User: The target is a thiol-disulfide oxidoreductase from Actinomycetes.

Target sequence: MSGTLFFDGKCGMCTRSRDFLLKLNRTGELHTEPLQTPGTSERLGIPDSALMDAVRWLDSNGDVYAGAEAANAAVSAALGTRIPLTVYRIPGIRSLEDAVYRWVADHRYRLPGTTPYCESHPVSC

Starting nanobody, numbered sequentially: QLQLVESGGGLVQAGGSMRLSCAASRNIINFVMGWHRQAPGKQRELVAKIYETGTEYADSVKGRFTISRDNTKNTVYLQMNSLKVEDTAVYYCAAADFEEDEEYWGQGTQVTVSS

Expert: All structures and binding effects here are inferred by computation, not observed.

User: Is swapping the binder's Phe98 to Val and Asp101 to Arg harmful or helpful?

Expert: Harmful, apparently, and no reliable pose is predicted. Phe98 lay against target Glu33, Pro34 and Ser124, while Asp101 formed a salt bridge with target Arg18. Arginine might repel Arg18, but neither swap is isolated.

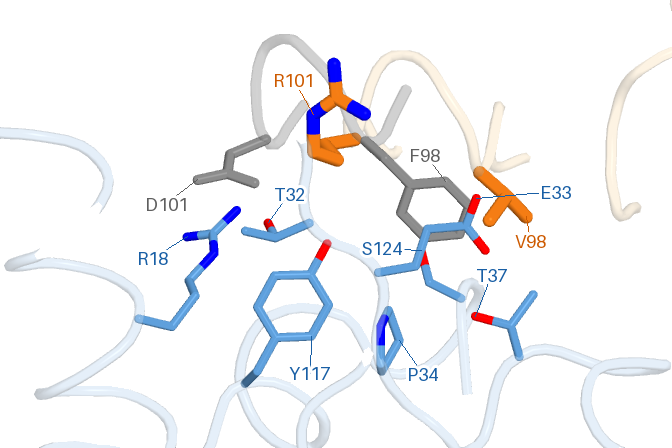
Asp101 to Arg and Phe98 to Val, old side chains gray and new orange, with target residues including Arg18 and Glu33 in blue. Only one of the repeated predictions is pictured each time, with dashes for its possible hydrogen bonds; the text counts only contacts that most of the models share.

User: Is Phe98 to Pro an upgrade?

Expert: Yes, a predicted upgrade, and the new running best. This CDR3 position trades its earlier contacts for packing against target Thr37. Proline restricts the backbone, which may suit this loop.

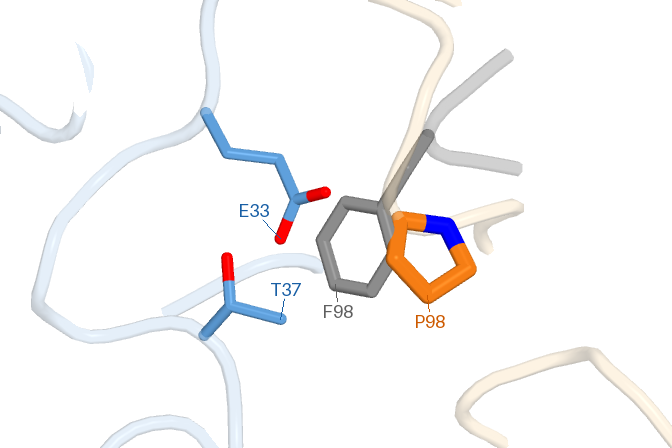
Phe98 to Pro near target Glu33 and Thr37, with the old binder overlaid on the new pose.

User: Determine whether Glu103 to Asp retains, exceeds, or falls short of the running best's binding.

Expert: It is predicted to retain it, so Glu103 stays. The shorter CDR3 side chain loses target Pro122 and the hydrogen bonds to Ser124, suggesting these are dispensable. It still touches target His121 and Val123 and hydrogen-bonds to Val123's backbone.

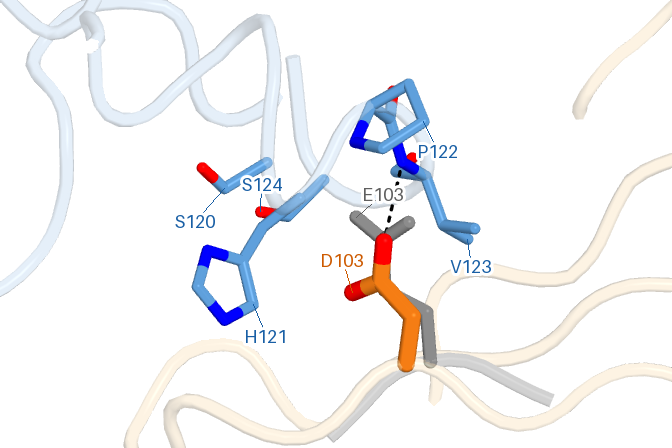
Glu103 to Asp beside target His121, Val123 and Ser124.

User: Real talk, are Thr53 to Ser, Ala96 to Tyr, Pro98 to Asn and Glu103 to Met bad news for binding?

Expert: Yes, predicted binding suffers badly, with no dependable pose. Tyrosine may not fit where Ala96 met target Val123 and Ser124, and methionine cannot replace Glu103's hydrogen bonds.

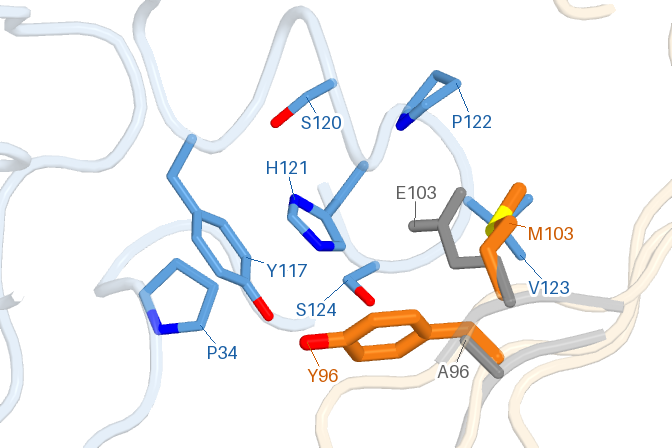
Glu103 to Met and Ala96 to Tyr, overlaid on the earlier pose near target Val123 and Ser124.

User: Are Val32 to Phe and Pro98 to Asn harmful or helpful?

Expert: Harmful, the prediction suggests. Position 32 in CDR1 shifts from target Pro38 to Thr37, while Asn98 replaces proline's packing with hydrogen bonds to target Thr37 and Ser124. These contacts don't explain the decline.

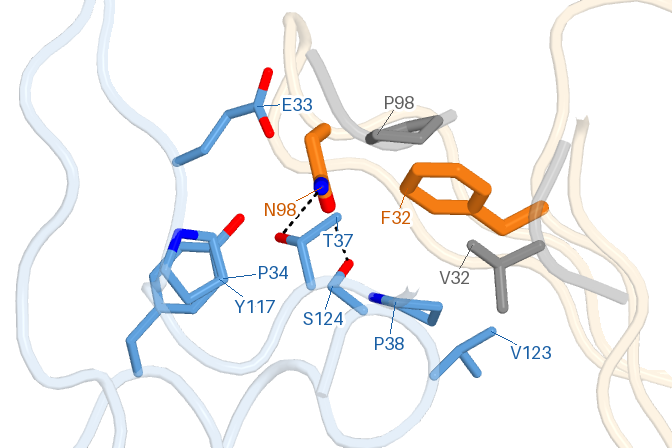
Pro98 to Asn and Val32 to Phe near target Thr37, Pro38 and Ser124.

User: Is combining Glu56 to Arg, Ala96 to Gly and Glu103 to Asp an upgrade?

Expert: Yes, a computed upgrade, and all three carry forward. Arg56 in CDR2 rests against target Pro38, which glutamate only grazed. Gly96 eases away from target Val123 and Ser124, and binder Pro98 gains a backbone hydrogen bond to target Tyr117. Asp103 alone was neutral, so the gain probably involves the other swaps.

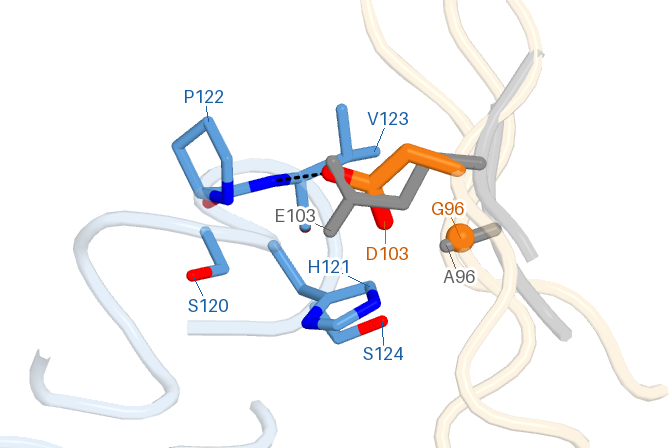
Glu103 to Asp and Ala96 to Gly beside target Val123 and Ser124.

User: Does a variant with Tyr51 to Leu, Arg56 to Leu, Gly96 to Ala and Pro98 to Phe retain, exceed, or fall short of the running best's binding?

Expert: It falls far short in the prediction. Both leucines still touch target Pro38, but position 51 loses target Gly39, and position 98 loses its hydrogen bond to target Tyr117. Phenylalanine's broader packing apparently does not compensate.

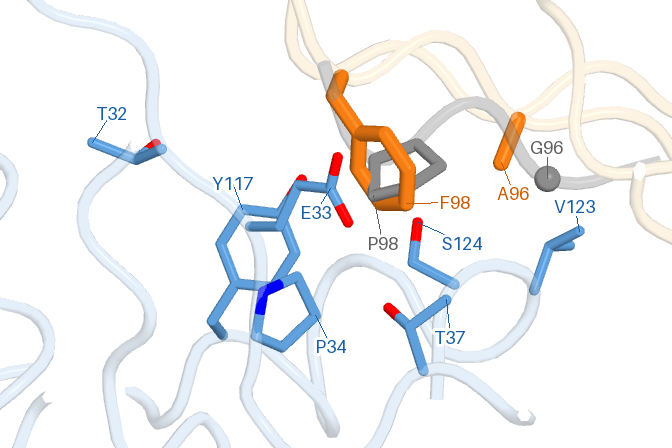
Pro98 to Phe and Gly96 to Ala near target Glu33, Tyr117 and Val123.

User: Real talk, are Tyr51 to Gln, Ala95 to Lys, Pro98 to Lys and Asp101 to Glu bad news?

Expert: Yes, modelled binding drops sharply, leaving the pose uncertain. Tyr51 and Pro98 supplied ring packing, and Asp101 engaged target Arg18, Tyr117 and His121. Glutamate keeps the charge but may be too long, though any of these swaps could be responsible.

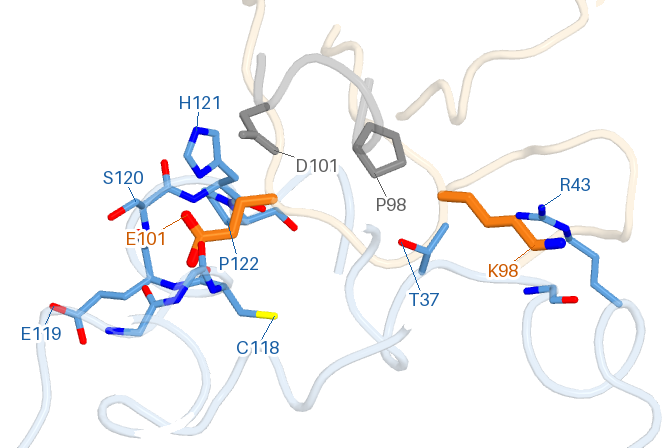
Pro98 to Lys and Asp101 to Glu, overlaid on the earlier pose near target Thr37, Tyr117 and His121.

User: Are Thr53 to Ala, Arg56 to Gly, Gly96 to Phe and Asp103 to Gly harmful or helpful?

Expert: Very harmful, apparently, with no convincing pose predicted. The glycines remove side chains that met target Pro38, His121 and Val123, while Phe96 may crowd target Val123 and Ser124.

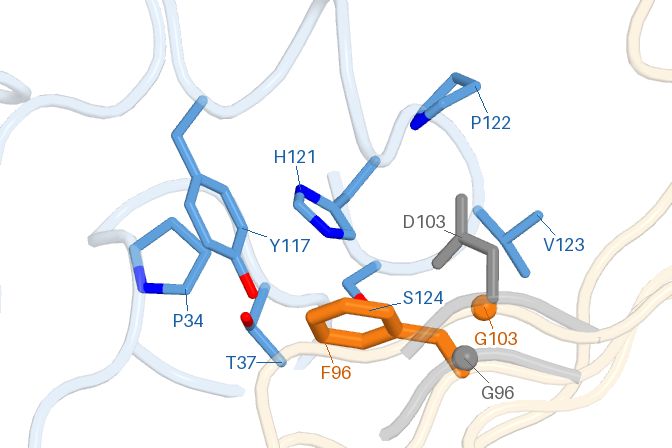
Asp103 to Gly and Gly96 to Phe, overlaid on the earlier pose near target His121 and Val123.

User: Is combining Gly96 to Val, Glu99 to Lys, Asp101 to Thr and Asp103 to Trp an upgrade?

Expert: No, a large predicted downgrade, without a settled pose. Lysine could relieve repulsion between binder Glu99 and target Glu33, but losing both aspartates' polar contacts and adding bulk probably outweighs that.

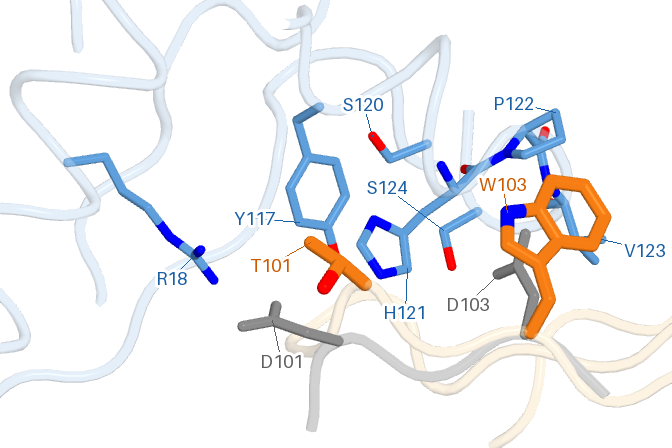
Asp103 to Trp and Asp101 to Thr, overlaid on the earlier pose near target Arg18 and Val123.

User: Determine whether Ile29 to Ala, Glu52 to Tyr, Gly54 to Ala and Glu100 to Leu together retain, exceed, or fall short of the running best's binding.

Expert: They are predicted to exceed it, and all are kept. None of the old residues touched the target steadily, and among the new only Ala54 in CDR2 does, meeting target Pro38. That small nonpolar contact may help, but binder Lys49 also gains contacts with target Pro38 and Pro122, so credit is uncertain.

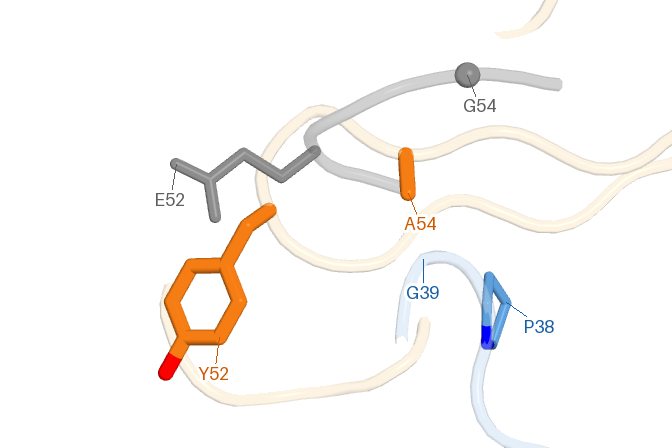
Gly54 to Ala and Glu52 to Tyr with target Pro38 and Gly39.

User: Real talk, are Val32 to Leu, Gly96 to Arg and Glu99 to Met bad news?

Expert: Yes, expected binding suffers greatly, and no trustworthy pose emerges. Val32 touched target Ser124, and Glu99 made a hydrogen bond to target His31 that methionine is unlikely to keep. Arg96 again puts bulk where space seems limited.

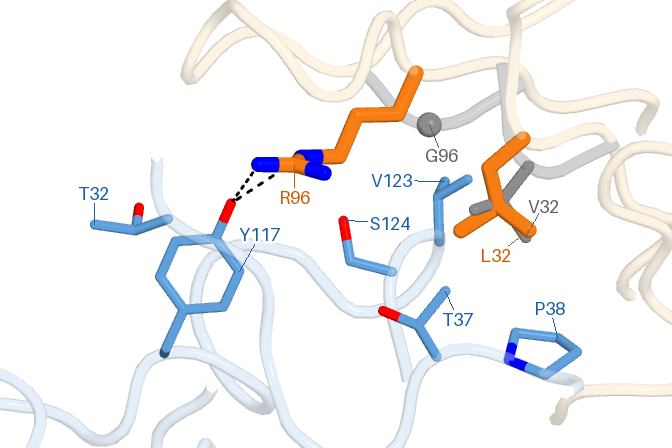
Val32 to Leu and Gly96 to Arg near target Val123 and Ser124.

User: Is Pro98 to Phe alone harmful or helpful?

Expert: Neither, by the prediction, so proline stays. Phenylalanine keeps target Glu33 and adds Pro34, Thr37 and Ser124, while binder Asp101 loses packing against target His121. Proline's earlier advantage seems to depend on the surrounding sequence.

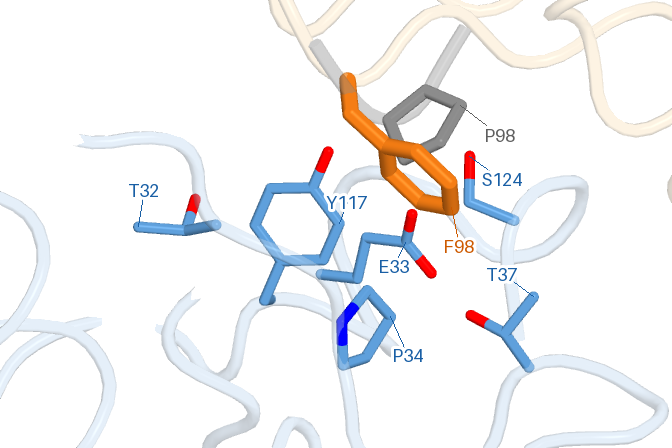
Pro98 to Phe near target Glu33, Pro34, Thr37 and Ser124.

User: Is Asp103 to Gln an upgrade?

Expert: No, more of a predicted sidegrade, and aspartate stays. Glutamine preserves the contacts with target His121 and Val123 and adds a hydrogen bond to target Ser120's backbone. Hydrogen bonding seems to matter more here than charge.

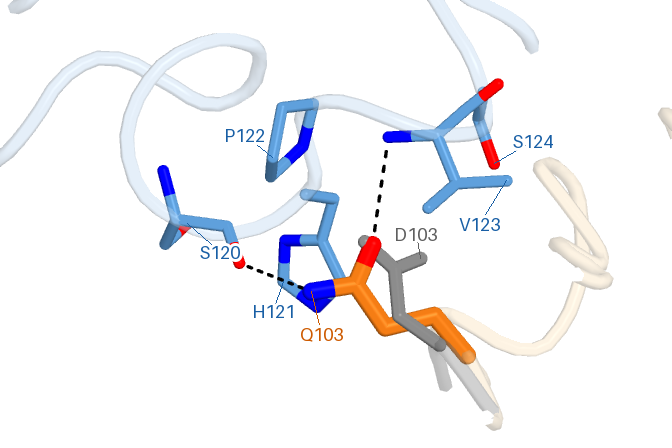
Asp103 to Gln beside target Ser120, His121 and Val123.

User: Do Arg56 to Ile, Glu99 to Leu and Asp103 to Phe retain, exceed, or fall short of the running best's binding?

Expert: They fall far short, as modelled. Arg56 hydrogen-bonded to the target backbone at Gln36 and Cys125, Glu99 to target His31, and Asp103 to target Val123's backbone. The nonpolar replacements keep much of the packing but lose these bonds, a likely cause.

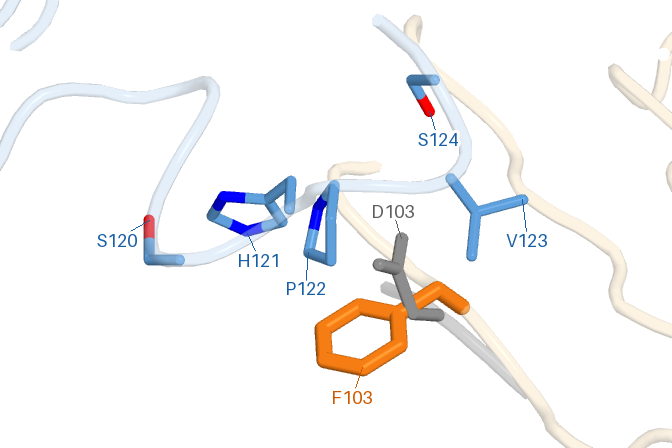
Asp103 to Phe beside target His121 and Val123.

User: Real talk, are Phe31 to Leu and Lys49 to Met bad news?

Expert: No, good news: predicted binding rises, making this the running best. Met49 in CDR2 still lies against target Pro38 and Cys125 but gives up lysine's hydrogen bonds to the target backbone. Avoiding the cost of burying a charge may repay that loss. Position 31 has no steady contact either way, though it could act indirectly.

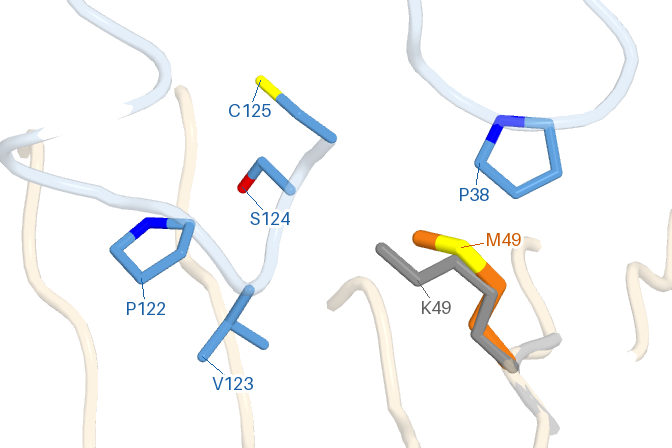
Lys49 to Met near target Pro38 and Cys125.

User: Are Ala94 to Ile, Glu99 to His, Glu102 to Leu and Asp103 to Ser harmful or helpful?

Expert: Harmful, apparently, in this trial's prediction. Ile94 still meets target Val123, Leu102 still only brushes target His121, and position 99's hydrogen bond moves from target His31 to Glu33. Ser103 loses target His121 and the bond to Val123's backbone, perhaps because it is too short.

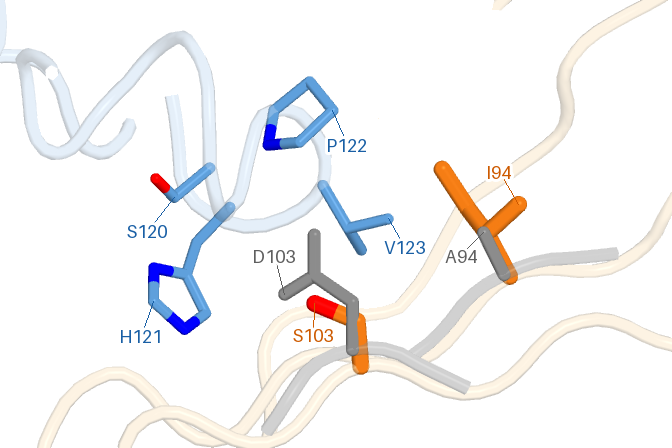
Asp103 to Ser and Ala94 to Ile near target His121 and Val123.

User: Which design is best overall?

Expert: The one carrying Ile29 to Ala, Phe31 to Leu, Lys49 to Met, Glu52 to Tyr, Gly54 to Ala, Glu56 to Arg, Ala96 to Gly, Phe98 to Pro, Glu100 to Leu and Glu103 to Asp. It is predicted to bind far better than the start, with a confidently modelled interface.

Final sequence: QLQLVESGGGLVQAGGSMRLSCAASRNIANLVMGWHRQAPGKQRELVAMIYYTATRYADSVKGRFTISRDNTKNTVYLQMNSLKVEDTAVYYCAAGDPELDEDYWGQGTQVTVSS

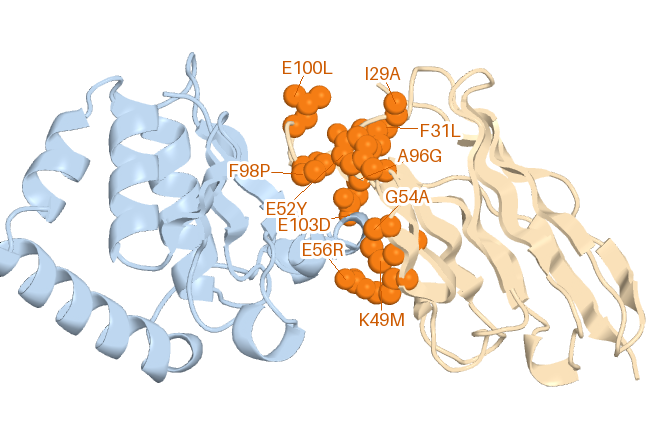
The whole final complex, target pale blue and binder pale orange, with changed side chains as orange spheres.

User: What does this target want from a binder?

Expert: The predictions favor packing around target Pro38, supplied by binder Met49, Tyr51, Ala54 and Arg56, and around target Val123, supplied by binder Ala94, Asp103 and framework Trp105.

They also favor polar partners: binder Asp101 for target Arg18 and Tyr117, Arg56 for the target backbone, and Glu99 for target His31. Binder position 103 accepts Asp, Glu or Gln, each hydrogen-bonding to target Val123's backbone. Position 96 seems to need Gly or Ala, and proline at 98 matches or beats phenylalanine.

They disfavor bulk at 96, replacing Asp101, and nonpolar or very short side chains at 56 and 103, although those warnings all come from trials with combined swaps.